Student: The target is the flagellar export chaperone FliS from Rickettsiales: MNPLEKYKSTTAYTSSTQNQLIFIFDEILKLLYSAKKAMNEKNQESKFRILSRIIEVLYTLKMGVNQDFNQSSNQTIDIFYGATIYKLENINIKGEDPEELKPIIDAISEIRQALIKEVA

The starting binder is a nanobody: QVQLVESGGGLVQPGRSLRLSCAASGYTISSYSNAWYRQAPGKQRELVASIFSGGLILYADSVKGRFTISRDNGKNTVYLQMNSLKPEDTAVYYCNVGFNTYWGQGTQVTVSS

Where do they meet?

Tutor: On a helical face of FliS. Numbering sequentially along each chain, the binder's F52, L56 and L58 in CDR2 pack against target F80, while F99 in CDR3 lies against a patch including target I111 and A114. Binder S33 and S53 hydrogen-bond to target E110, and framework residues meet target Q75, T76 and I79. All structures and outcomes here are computed predictions of the interface, not measurements. Each trial makes a substitution in the template, the best design so far.

Student: What does S to E at position 33, in CDR1, do?

Tutor: It outperforms the starting design in silico and becomes the template. Both residues hydrogen-bond to target E110 through the backbone, so that bond needs no serine. Binder L47 gains packing on target Q75, but the contacts don't clearly explain the improvement.

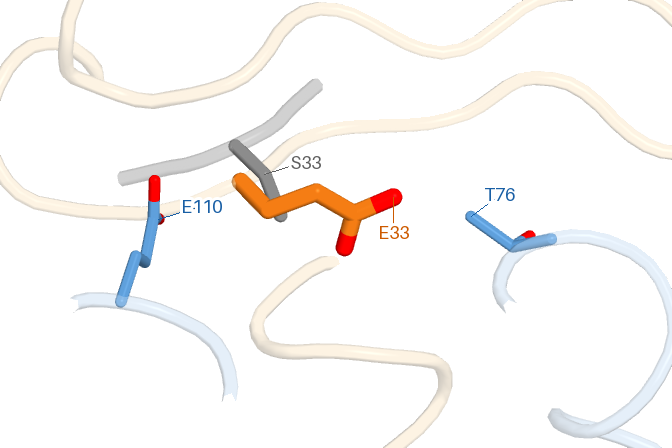
S to E at position 33 near target T76 and E110, with the old side chain gray, the new one orange and target residues blue. Dashes in these pictures mark polar contacts in a single prediction; the text goes by what most predictions agree on, which may be fewer bonds.

Student: And F to L at position 52?

Tutor: That falls far behind in the prediction. The phenylalanine spans target T76, F80, A107, E110 and I111, whereas the leucine variant has no reliable pose. Leucine is also hydrophobic, but probably too small to replace the broad ring.

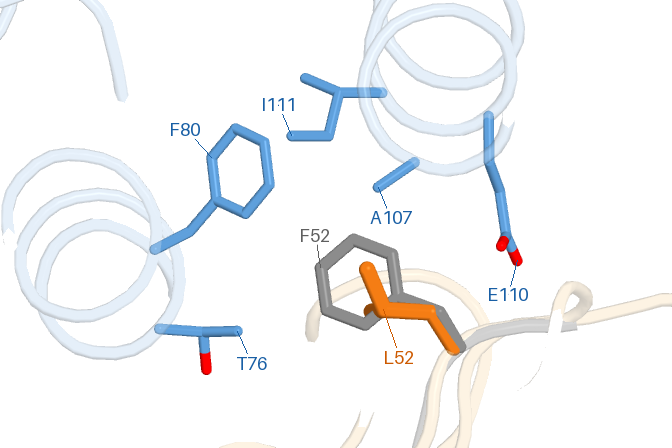
F to L at position 52, the variant laid onto the earlier design's pose, with target F80, A107, E110 and I111.

Student: What about S to F at position 53, next door?

Tutor: It underperforms badly in silico. Serine hydrogen-bonds to target E110 through both backbone and side chain; with phenylalanine, the binder cannot be placed with confidence. Losing the hydroxyl and adding bulk could both contribute.

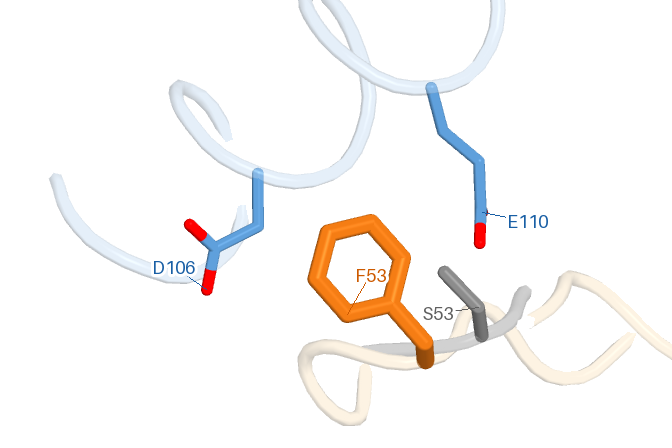
S to F at position 53, with target D106 and E110.

Student: How does S to T at position 53 compare?

Tutor: It also comes out far behind the template, with no dependable pose to replace serine's bonds to target E110. Threonine has a hydroxyl, so that group alone isn't enough. I infer that the position has little room, even for an extra methyl.

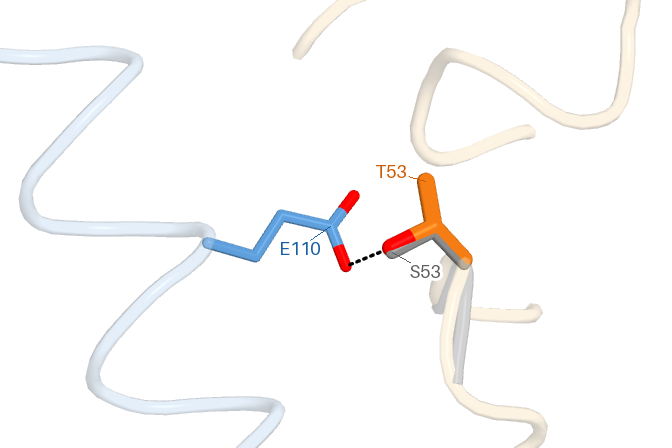
S to T at position 53, with target E110.

Student: What happens with T to K at position 101, in CDR3?

Tutor: The lysine comes out ahead in the prediction and joins E33 in the template. Neither residue touches the target consistently, and binder F52 loses its packing on target E110, so the contacts leave this gain unexplained.

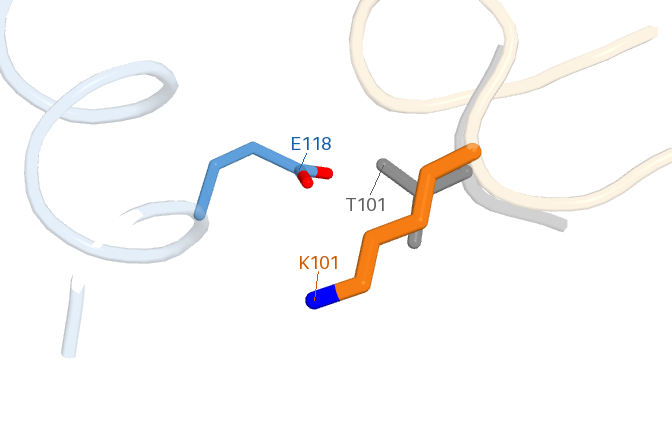
T to K at position 101, with target E118.

Student: And F to Q at position 99?

Tutor: It underperforms by a wide margin in silico. The ring rests on target T76, I77, E110, I111 and A114, while the glutamine variant's placement is uncertain. A polar amide is probably a poor cover for that largely nonpolar surface.

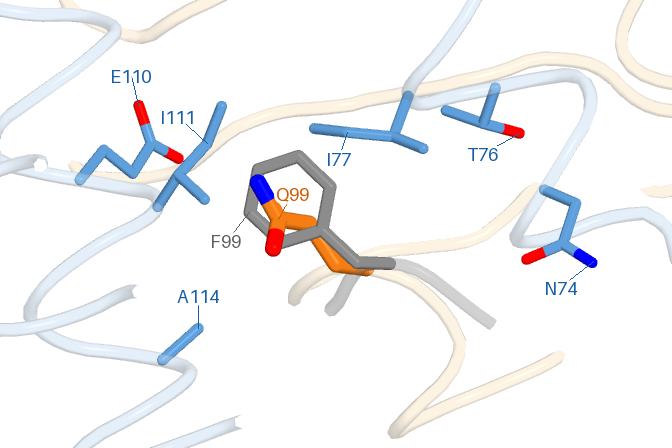
F to Q at position 99, with target T76, I77, E110, I111 and A114.

Student: What does L to Y at position 56, in CDR2, do?

Tutor: Tyrosine outperforms the template in silico and is carried forward. Leucine packs only on target F80. Tyrosine keeps that contact, reaches target K87, P103 and A107, and hydrogen-bonds to the backbone and side chain of target T84. Binder F52 also regains target E110. The likely advantage is a ring that covers more surface, tipped with a hydroxyl that finds polar partners.

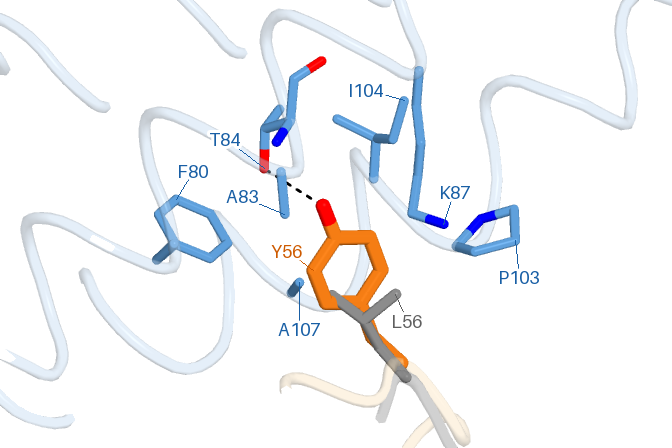
L to Y at position 56, with target F80, T84, K87, P103 and A107.

Student: How about Y to H at position 32?

Tutor: The prediction is about level, so the template stays. Either ring only grazes target E110, which suggests this CDR1 side chain contributes little.

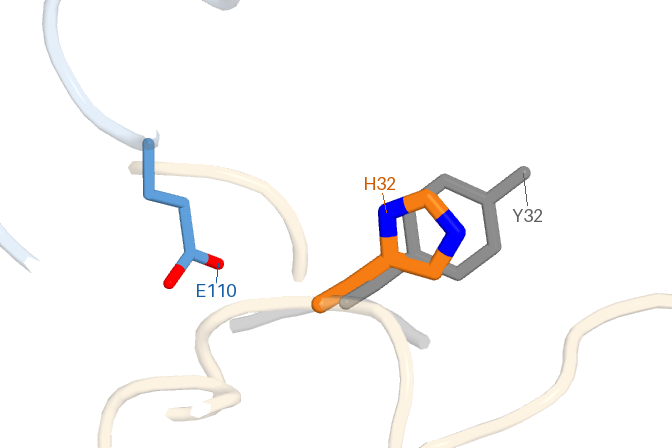
Y to H at position 32, with target E110.

Student: What does F to L at position 52 do now that the template has K101 and Y56?

Tutor: It comes out behind, though less severely than before. Leucine now has a pose, packing on target A107 and E110, but it loses phenylalanine's contacts with target F80 and I111. The newer template may cushion the loss, yet leucine still seems unable to span the patch.

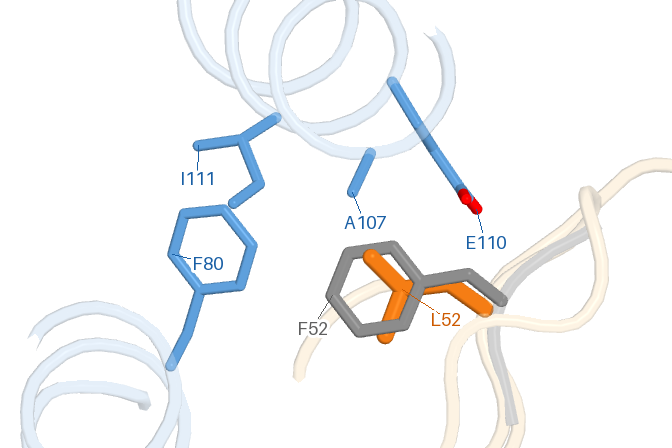
F to L at position 52, with target F80, A107, E110 and I111.

Student: And F to I at position 52?

Tutor: Isoleucine underperforms heavily in silico. It keeps target F80 and A107 but loses E110 and I111, and binder Y56 slips off target P103. New packing, by binder L47 on target Q75 and binder S53 on target D106 and E110, doesn't compensate. Both aliphatic replacements miss I111, suggesting that the ring's reach matters.

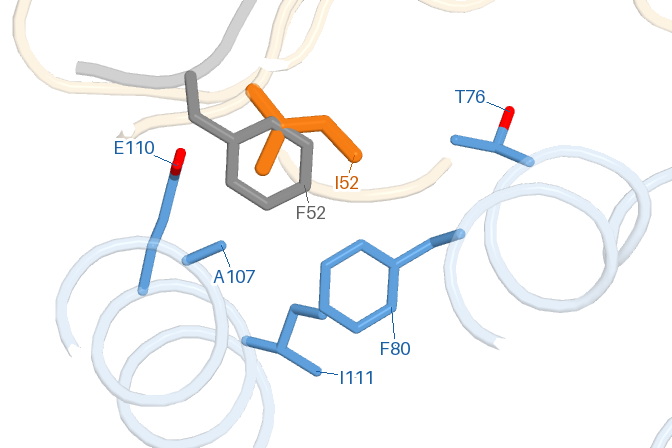
F to I at position 52, with target F80, A107, E110 and I111.

Student: What comes of N to L at position 100?

Tutor: It roughly ties in silico, and the template keeps asparagine, which now just brushes target S72 and S73. Leucine packs on S73, and binder Q44 gains packing and a hydrogen bond to the backbone of target N70. Extra contacts don't necessarily make a better design.

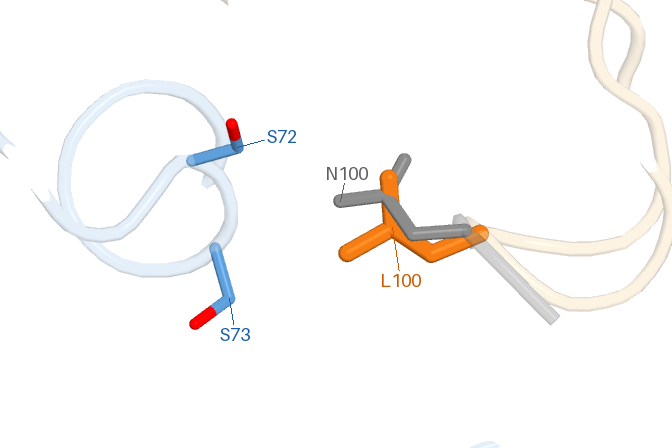
N to L at position 100, with target S72 and S73.

Student: What about F to P at position 99?

Tutor: Proline lands far behind in the prediction. Of phenylalanine's partners, target E110, I111 and A114, it retains only A114, although binder Q44 picks up target N70. Its compact ring probably lacks the reach, and may also constrain the loop.

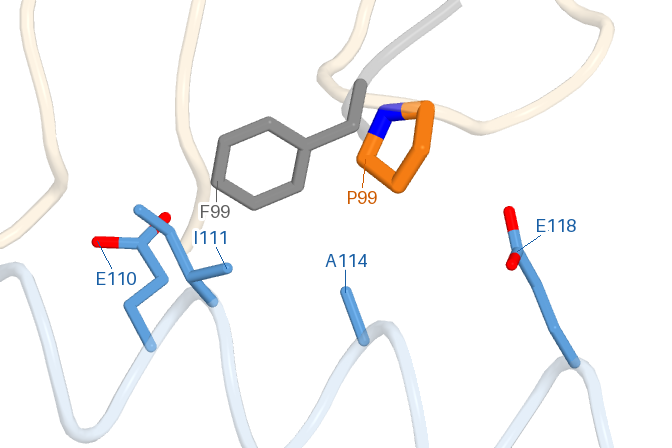
F to P at position 99, with target E110, I111 and A114.

Student: And F to G at position 99?

Tutor: This too underperforms by a large margin in silico. Glycine holds no steady contact with the target, and binder Q44 touching target N70 doesn't make up for it. Removing the side chain presumably leaves the patch around target I111 uncovered.

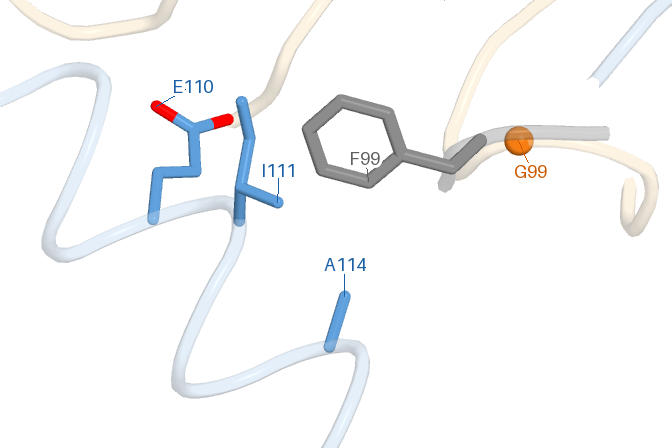
F to G at position 99, with target E110, I111 and A114.

Student: How does S to A at position 31 fare?

Tutor: About the same in the prediction, so serine stays. Both residues make only glancing contact with target E110, and this hydroxyl appears dispensable.

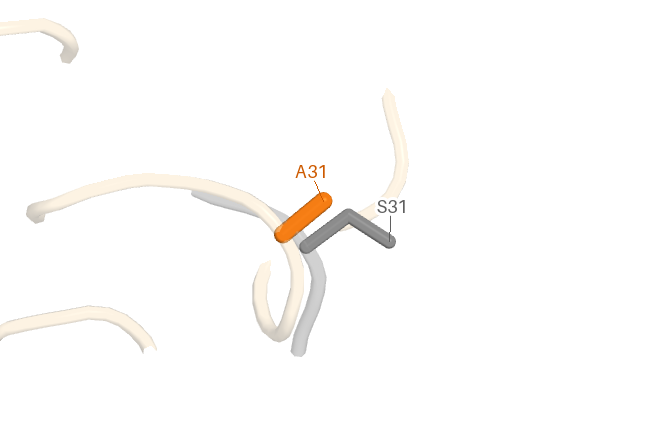
S to A at position 31, with no target residue close enough to be drawn.

Student: What does F to V at position 99 do?

Tutor: Valine trails the template by a long way in silico. The packing on target E110, I111 and A114 gives way to no lasting contact, though binder Q44 packs on target N70 and hydrogen-bonds to its backbone. Taken with glutamine, proline and glycine, this suggests position 99 needs size as well as hydrophobicity.

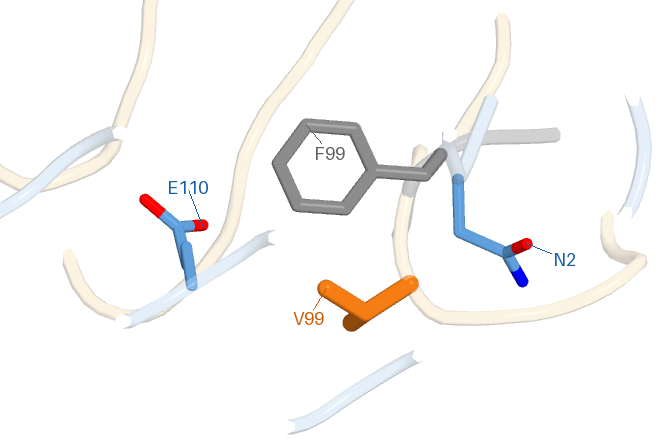
F to V at position 99, the old binder laid onto the new pose, with target N2 and E110.

Student: And G to P at position 54?

Tutor: It comes out far behind in the prediction. Both residues merely skim target E110, but the surroundings change. Binder S53 loses its side-chain hydrogen bond to E110, and binder F99 loses target E110 and A114, while binder Y32 and S53 gain packing on target A114 and D106, respectively. Proline's restricted backbone probably reshapes CDR2 and shifts how the binder sits.

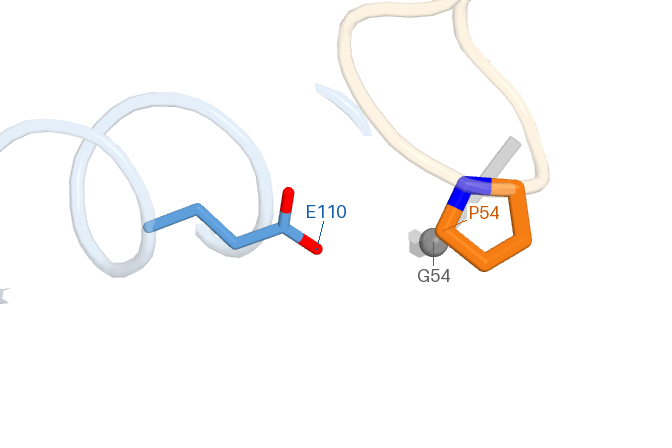
G to P at position 54, with target E110.

Student: What about Y to K at position 32?

Tutor: It makes no real difference in silico, and tyrosine stays. Lysine, like tyrosine, hardly meets target E110, so an opposite charge nearby brings no evident benefit.

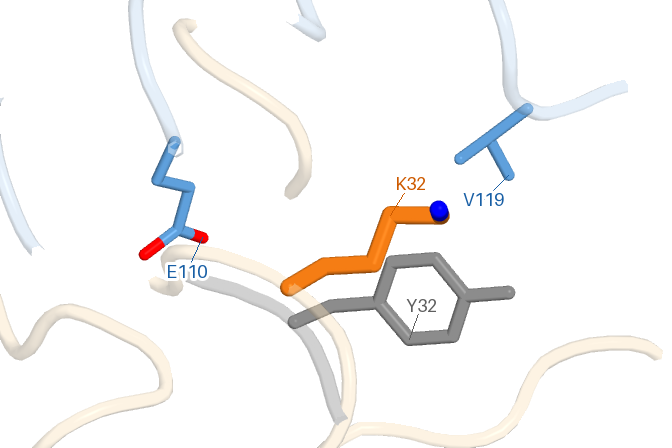
Y to K at position 32, with target E110 and V119.

Student: Which design is best overall?

Tutor: The one carrying S to E at position 33, T to K at position 101 and L to Y at position 56. It comes out far ahead of the start in the prediction, with a confidently modelled interface.

Its sequence is: QVQLVESGGGLVQPGRSLRLSCAASGYTISSYENAWYRQAPGKQRELVASIFSGGYILYADSVKGRFTISRDNGKNTVYLQMNSLKPEDTAVYYCNVGFNKYWGQGTQVTVSS

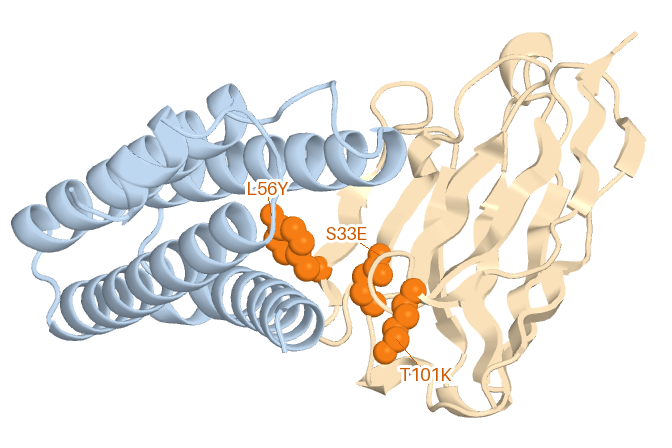
The whole final complex, with the target pale blue, the binder pale orange and the side chains that differ from the start as orange spheres.

Student: So what does this target want from a binder?

Tutor: The predictions favor aromatic side chains across its helical face: phenylalanine at binder position 52 for target F80, A107, E110 and I111, phenylalanine at 99 for target E110, I111 and A114, and tyrosine at 56 to extend the packing and hydrogen-bond to target T84. They favor a small serine at 53 bonding to target E110, with glycine beside it at 54.

Binder Y37, L47 and L58 complete the interface around target T76, I79 and F80, though no trial varies them. Binder E33 and K101 are favored for unclear reasons, while positions 31, 32 and 100 tolerate the substitutions tried. What the predictions disfavor is smaller side chains at 52, small or polar ones at 99, added bulk at 53 and proline at 54.